Biochemist: A leucine on one strand of the target pairs its backbone directly with an antibody loop. The target is a ribosomal protein eL8/eL30/eS12/Gadd45 domain-containing protein from Nitrososphaerota, and the binder is an antibody Fv.

The target sequence: MAKLLEKTLKDAIKENNHVIGTKQVMSSIKSSKLVIISKSIPSSTIQQIEDNTKKENIPLLHFEGTSIMLGKLCGLQFRVSTISLKSLSNTNIQAILKESETK

The starting Fv: VH: QVQLVQSGAEVKKPGSSVKVSCKASGGTFTNFDIHWVRQAPGQGLEWIGRISGYHGRINYNQKFKGRATITADKSTSTAYMELSSLRSEDTAVYYCARELELLPGNLDYWGQGTLVTVSS VL: QIQLTQSPSSLSASVGDRVTITCSASSSVSGSYWYQQKPGKAPKAWIYYTDLLLSGVPSRFSGSGSGTDYTLTISSLQPEDFATYYCQQLGELSVTFGGGTKVEIK

Here is the predicted structure of the unmutated complex.
């Protein structure tokens, strides 16, 4: 049940409201409204991302799938290990949370 | 619905240790952190530390580093906080609270609290 | 490590009064969080991200602020608002609470 997340990701990419890549996301973390990571990321990298999002008070979502699956959810022809959204309302974050809790 | 249920009250002697449990029901344990916060009688809230439900990373308040040990068991959705070398000033109600990774900073659900009394 | 100064430490006010509680951080933070605690009970999340009310929180409560200075305001104090209110801030991988403000109704 990721239909809202899929729409959110595809809209953000269409509007160029995103950053892809672990290095790029971490270097721009302060401007992020949501960071999404795939299961394909090494544990040490997950810890670095969590440390950065905690320091900057940024919402973090663990996507339940591989980087290939996250890339597909974004509507892209390549894998996505880490993606951030530059704008997202708190109402939309609450809705994504509700969707993630109903699986 | 999310619920945090803590272990019962304890009476301890100075120099001993206490281990408090916090079982989470409802929600997905790997989507949140468990925080430990204490409150001495008539006093304010004091943060002890947190543990990630996802990867087990722990952060401590420096005041408690070396005395507090926070752990979690994903299979039972239970977090633990152990405090060693107890003194009378450690008498407090110990709370666990959850922080959703999607709503960082917000401790939205709290356990009922566990009274730990340290007396000689 | 962030230090928080919450003021006042206590106050008494009449039903209908406007009440303001302040929370000042030693360095800039990205937002504030507020908790209501009644005697003998665990704290309840009340306001998050500076100005967002938790579900069930009456609209007479509001939050504001930026940088180092944040406030919680009750526009028209009611008898059920008797409680202690705590601000909270995030530091580098840490959490700090203010000293609390006890609100008493005259």

How do they meet?

Structural biologist: Every structure and outcome here is computed, and none is measured. Numbering runs sequentially along each chain, without an antibody scheme. That leucine is target Leu60, and its partner is heavy-chain Glu101 in CDR-H3, a loop that also covers target Leu61 and Leu97. CDR-H2 faces the target helix bearing Gln47, Glu50, Asp51 and Lys54, while the light chain reaches target Asn57, Asn90 and Gln94.

Biochemist: What happens with heavy-chain Arg57 to Ser together with heavy-chain Glu101 to Leu?

Structural biologist: The modelled interface improves, and this design becomes the baseline. Ser57 gives up arginine's hydrogen bond to target Gln47 and salt bridge to Asp51. Leu101 keeps the backbone pairing and packing with target Leu60 and loses a hydrogen bond to His62, but it also removes a negative charge near target Glu50. Relief of that repulsion is a plausible cause, though this pair alone cannot show it.

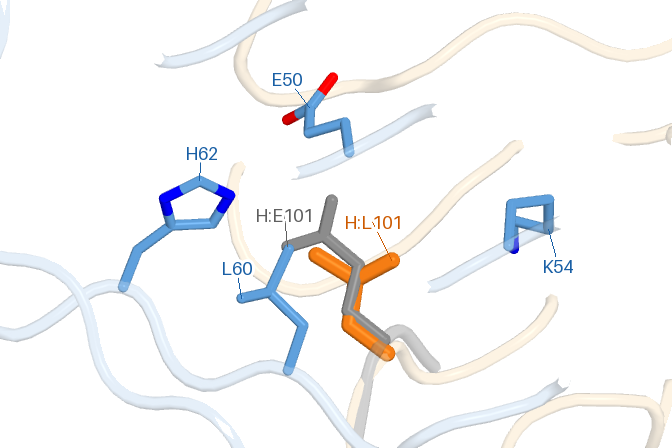
Heavy-chain Glu101 to Leu, with the old side chain gray, the new one orange, and target Glu50, Lys54, Leu60 and His62 blue. These views use one predicted model apiece and draw its polar contacts as dashes; the text goes by what most predictions agree on, which may be fewer bonds.

Biochemist: And heavy-chain Ser57 back to Arg, by itself?

Structural biologist: The calculation is indifferent, so the baseline keeps serine. Ser57 only grazes the helix, whereas arginine restores the salt bridge to target Asp51, perhaps gaining little over contact with water. This points to position 101 as the source of the earlier predicted gain.

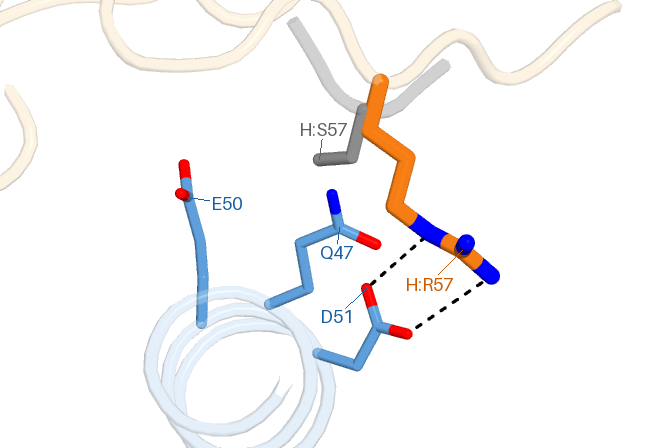
Heavy-chain Ser57 to Arg beside target Gln47, Glu50 and Asp51.

Biochemist: What about heavy-chain His55 to Ser, also in CDR-H2?

Structural biologist: That is predicted to strengthen binding, and Ser55 joins the baseline. His55 packs against target Ile46 and Gln47 and hydrogen-bonds to Ser43. Serine trades those contacts for a hydrogen bond to target Glu50. A small hydroxyl may suit that carboxylate better than a bulky ring suits the neighbouring surface.

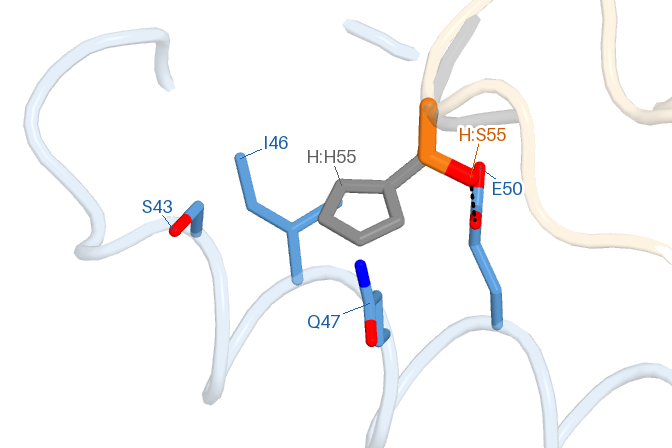
Heavy-chain His55 to Ser with target Ser43, Ile46, Gln47 and Glu50.

Biochemist: How do heavy-chain Tyr54 to Phe and Leu103 to Phe fare together?

Structural biologist: The prediction holds level, and neither is kept. Phe54 rests on target Ile46 and His62 as tyrosine does. In CDR-H3, Phe103 retains target Gln94 and Leu97 and adds Ile93, which heavy-chain Leu102 now touches too. The extra hydrophobic contact brings no evident benefit.

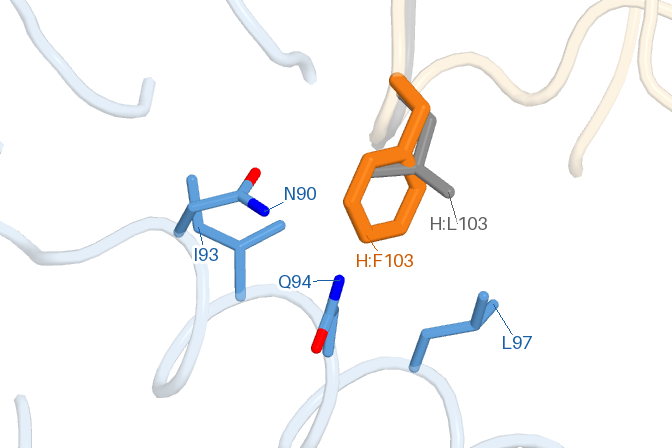
Heavy-chain Leu103 to Phe near target Asn90, Ile93, Gln94 and Leu97.

Biochemist: Suppose heavy-chain Ser57 to Arg comes with heavy-chain Leu101 to His?

Structural biologist: There is a predicted gain, and both changes enter the baseline. His101 preserves leucine's contacts with target Leu60 and adds packing and a hydrogen bond with His62. Arg57 lies along target Gln47 and forms the Asp51 salt bridge that serine cannot. Nearby, heavy-chain Ser55 gains a backbone hydrogen bond to target Gln47, and heavy-chain Leu102 reaches Leu60. Since arginine alone makes no difference in an earlier background, histidine is the likelier contributor, perhaps because it hydrogen-bonds without glutamate's negative charge.

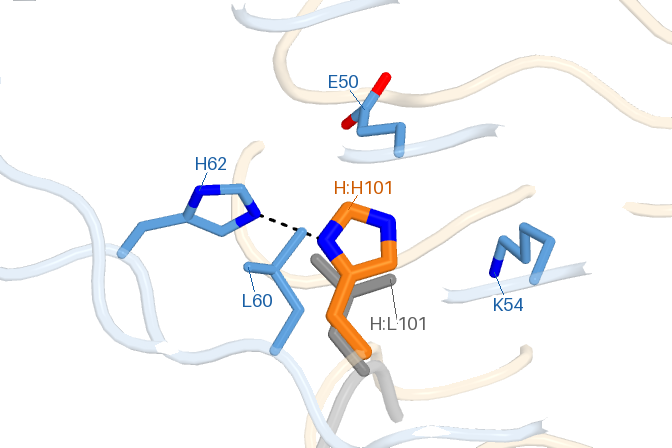
Heavy-chain Leu101 to His among target Glu50, Lys54, Leu60 and His62.

Biochemist: What comes of heavy-chain Tyr54 to Phe with heavy-chain Pro104 to Val?

Structural biologist: The modelled interface deteriorates, so the baseline stands. Phe54 keeps tyrosine's packing. Pro104, in CDR-H3, fits against the target loop at Asn57, Ile58 and Pro59, and valine misses Ile58. Light-chain Tyr33 also loses its hydrogen bond to target Asn57, heavy-chain Ser55 its bond to Gln47, and heavy-chain Leu103 its packing on Gln94. Proline's rigidity may hold CDR-H3 in shape, although the valine change is not isolated.

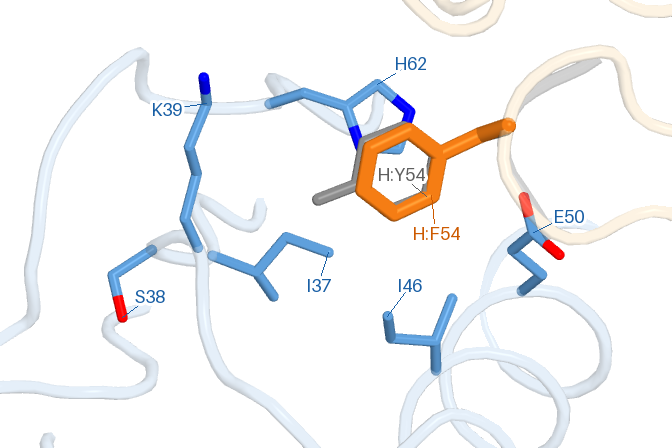
Heavy-chain Tyr54 to Phe with target Ile37, Lys39, Ile46 and His62.

Biochemist: What does light-chain Glu92 to Gly do?

Structural biologist: It leaves predicted binding about the same and is not adopted. Either residue at this CDR-L3 position only skims target Lys54 and Lys55, so the acid has no firm salt bridge to lose.

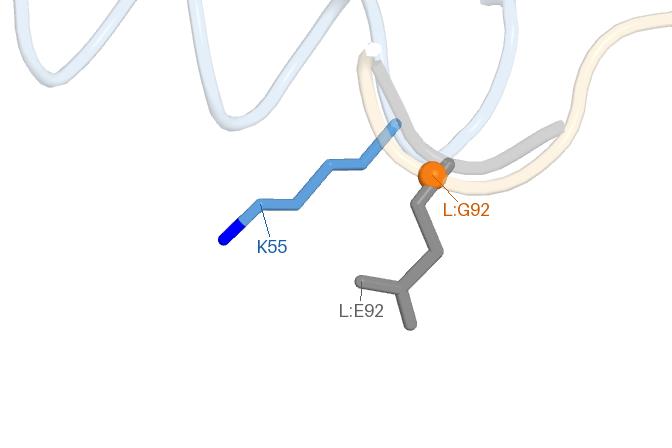
Light-chain Glu92 to Gly near target Lys55.

Biochemist: And heavy-chain Arg57 to Ser combined with light-chain Glu92 to Gly?

Structural biologist: Neither a gain nor a loss is predicted, and the baseline stays. The salt bridge to target Asp51 disappears, along with heavy-chain Ser55's bond to Gln47, while light-chain Leu93 picks up target Lys54. Position 92 remains peripheral. Again, the arginine looks dispensable.

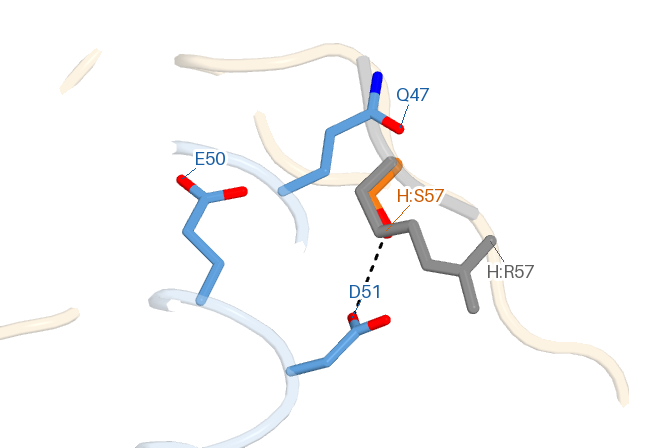
Heavy-chain Arg57 to Ser facing target Gln47, Glu50 and Asp51.

Biochemist: How about light-chain Tyr48 to Arg and Leu90 to Gly?

Structural biologist: The design comes out even with the baseline, which is retained. Framework Tyr48 hydrogen-bonds to target Gln94, which arginine hardly reaches, and glycine in CDR-L3 gives up leucine's packing on target Asn57. Neighbouring packing on target Asn90 and Gln94 goes too. The contacts do not explain why these losses cost so little.

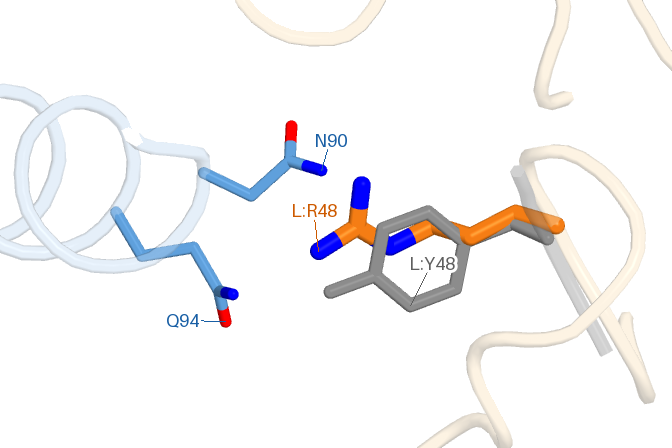
Light-chain Tyr48 to Arg beside target Asn90 and Gln94.

Biochemist: What follows from heavy-chain Leu102 to His with light-chain Glu92 to Gly?

Structural biologist: A large predicted loss, and the design is set aside. Gly92 is neutral alone and still marginal here, which implicates histidine. Leu102 nestles among target Leu60, Leu61 and Leu97. Of that packing, His102 keeps only Leu97, though it bonds to the Leu60 backbone and to the target's own Glu101. Its heavy-chain neighbours Leu100, His101 and Leu103 lose packing on target Leu97, Leu60 and Gln94, respectively. A polar ring in this hydrophobic patch probably unsettles the whole loop.

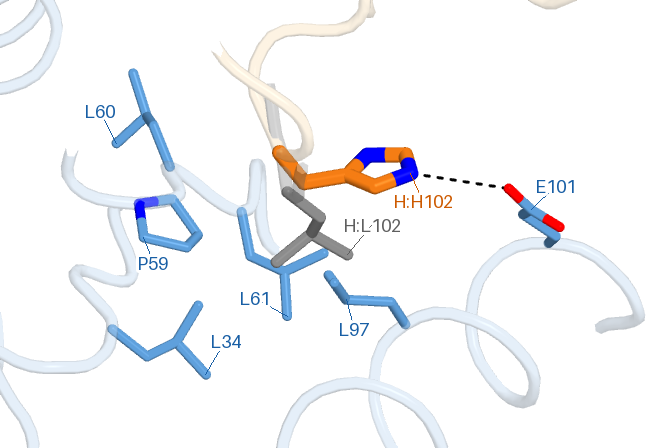
Heavy-chain Leu102 to His among target Leu34, Leu60, Leu61, Leu97 and Glu101.

Biochemist: And heavy-chain Tyr54 to His?

Structural biologist: The calculation has no clear preference, so tyrosine stays. Histidine covers the same target residues, Ile46 and His62, and adds a hydrogen bond to His62. Ring packing may be all this position needs.

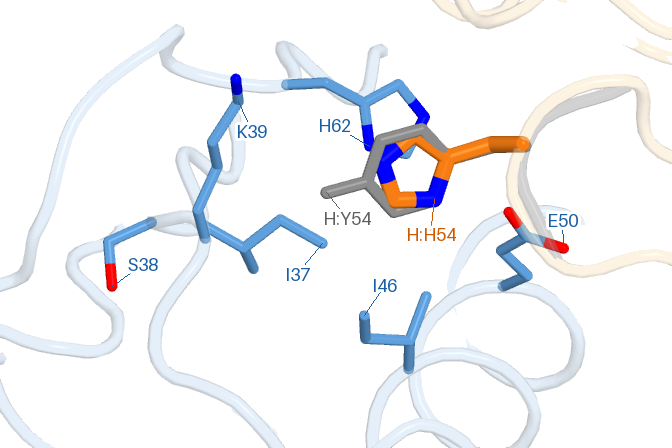
Heavy-chain Tyr54 to His near target Ile37, Ile46, Glu50 and His62.

Biochemist: What about heavy-chain Arg57 to Thr plus light-chain Glu92 to Gly?

Structural biologist: Predicted binding is essentially unchanged, and neither is carried forward. Like serine, threonine only brushes the helix, and Gly92 stays at the margin. Target Asp51 now forms its salt bridge with heavy-chain Arg50, which may compensate for the missing Arg57.

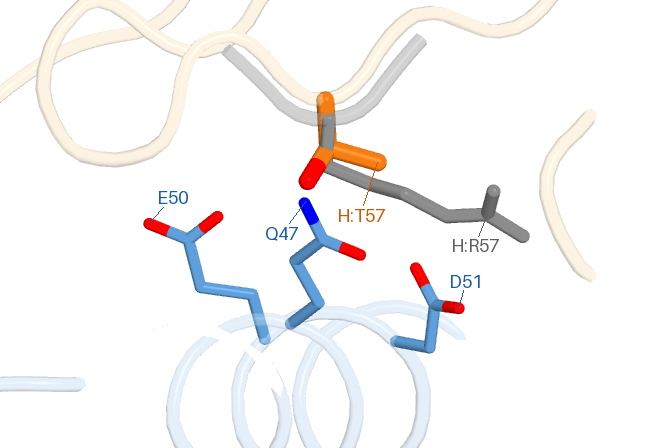
Heavy-chain Arg57 to Thr opposite target Gln47, Glu50 and Asp51.

Biochemist: How does heavy-chain Leu102 to Met compare?

Structural biologist: It roughly ties in the calculation, and leucine remains. Methionine keeps target Leu60, Leu61 and Leu97 and extends to Leu34, Ile93 and Ile96, while heavy-chain Leu103 slips off Gln94. The patch seems to accept a longer nonpolar side chain without rewarding its reach.

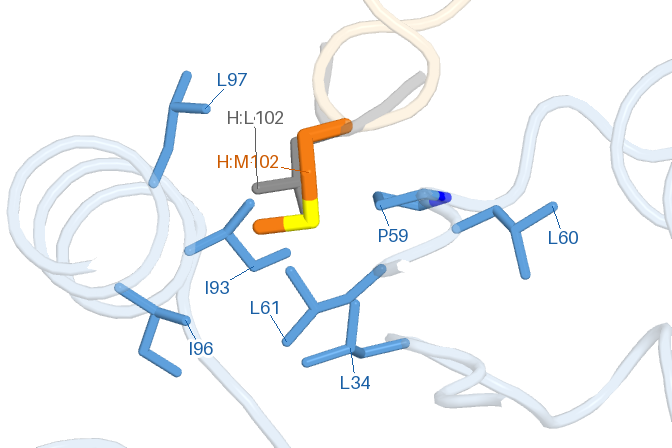
Heavy-chain Leu102 to Met with target Leu34, Leu60, Leu61, Ile93, Ile96 and Leu97.

Biochemist: What happens with light-chain Ser30 to Met, in CDR-L1?

Structural biologist: The modelled interface is about as good as before, so the baseline holds. Serine scarcely meets target Asn57, while methionine lies against Glu56 and Asn57. Those polar loop residues probably offer little hydrophobic surface to bury.

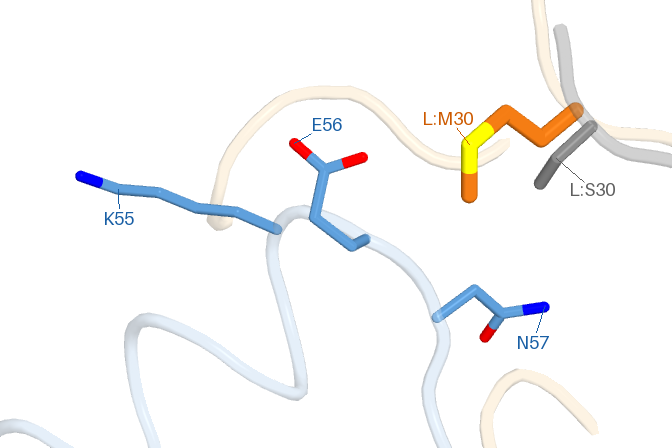
Light-chain Ser30 to Met beside target Lys55, Glu56 and Asn57.

Biochemist: And heavy-chain Leu102 to Ile with light-chain Glu92 to Tyr?

Structural biologist: The pair is neutral in the prediction and is not kept. Ile102 retains target Leu61 and Leu97, adds Leu34 and Ile93, and exchanges packing on Leu60 for a backbone hydrogen bond. Tyr92 settles against target Lys55, which glutamate only skims, but light-chain Tyr49 and Leu90 lose their packing on target Asn90 and Asn57. The result fits a preference for nonpolar residues at 102.

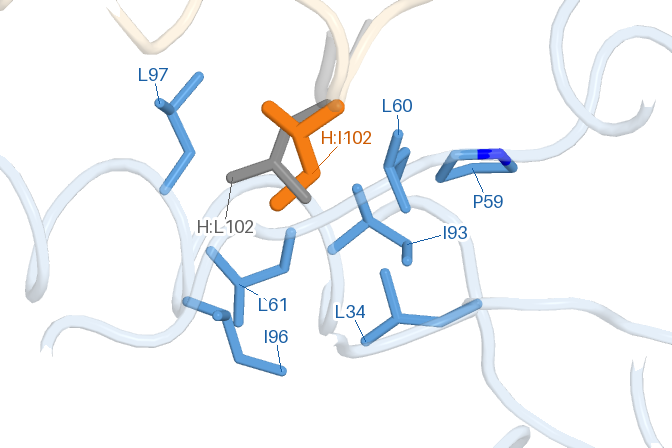
Heavy-chain Leu102 to Ile among target Leu34, Leu60, Leu61, Ile93 and Leu97.

Biochemist: What does light-chain Ser30 to Arg do?

Structural biologist: Predicted binding hardly moves, and serine stays. Where serine makes little contact, arginine packs against target Glu56, forms a salt bridge with it and hydrogen-bonds to its backbone. The cost of desolvating and ordering a long side chain may cancel the benefit.

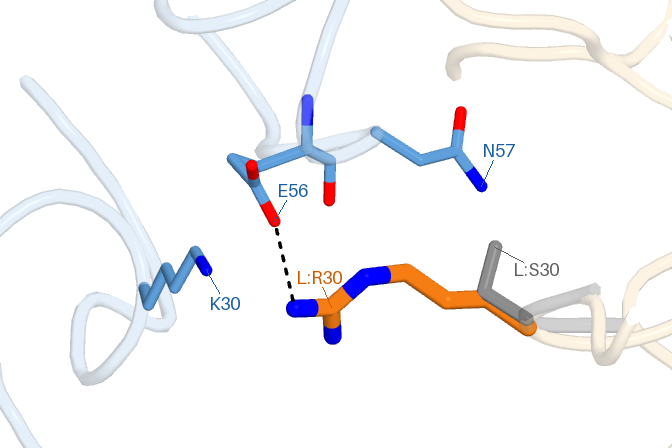
Light-chain Ser30 to Arg near target Lys30, Glu56 and Asn57.

Biochemist: Which design is best overall?

Structural biologist: The one that differs from the start by heavy-chain His55 to Ser and Glu101 to His, with Arg57 back in place. It is strongly favored over the start by the calculation, and its interface is confidently predicted.

Its sequence: VH: QVQLVQSGAEVKKPGSSVKVSCKASGGTFTNFDIHWVRQAPGQGLEWIGRISGYSGRINYNQKFKGRATITADKSTSTAYMELSSLRSEDTAVYYCARELHLLPGNLDYWGQGTLVTVSS VL: QIQLTQSPSSLSASVGDRVTITCSASSSVSGSYWYQQKPGKAPKAWIYYTDLLLSGVPSRFSGSGSGTDYTLTISSLQPEDFATYYCQQLGELSVTFGGGTKVEIK

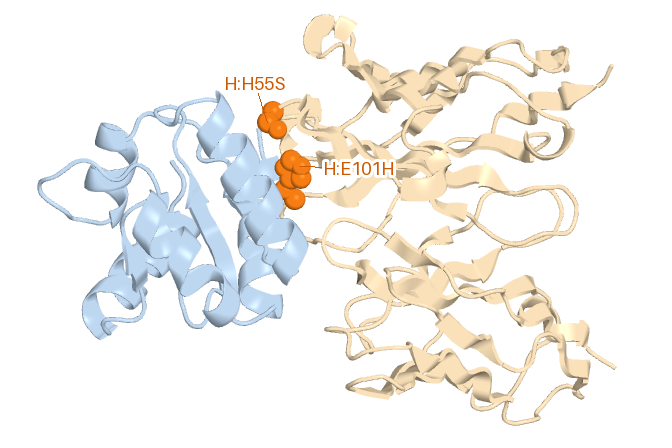
The whole final complex, with the target pale blue, the binder pale orange and the side chains that differ from the start as orange spheres.

Biochemist: So what does this target want from a binder?

Structural biologist: The predictions favor an interface built around CDR-H3. At heavy-chain 101 they favor histidine, which keeps the backbone pairing with target Leu60 and hydrogen-bonds to His62. At heavy-chain 102 they favor a nonpolar side chain against target Leu61 and Leu97, with leucine, methionine and isoleucine all accommodated. Heavy-chain Pro104 appears worth keeping against the target loop. In CDR-H2, they favor a small hydroxyl at 55 for target Glu50 and accept each ring tried at 54 over Ile46 and His62.

They disfavor polar histidine at heavy-chain 102 most strongly, and also an acid at 101 beside target Glu50 and, probably, valine at 104. Salt bridges from heavy-chain 57 or light-chain 30, like extra packing at the rim, bring no clear predicted gain.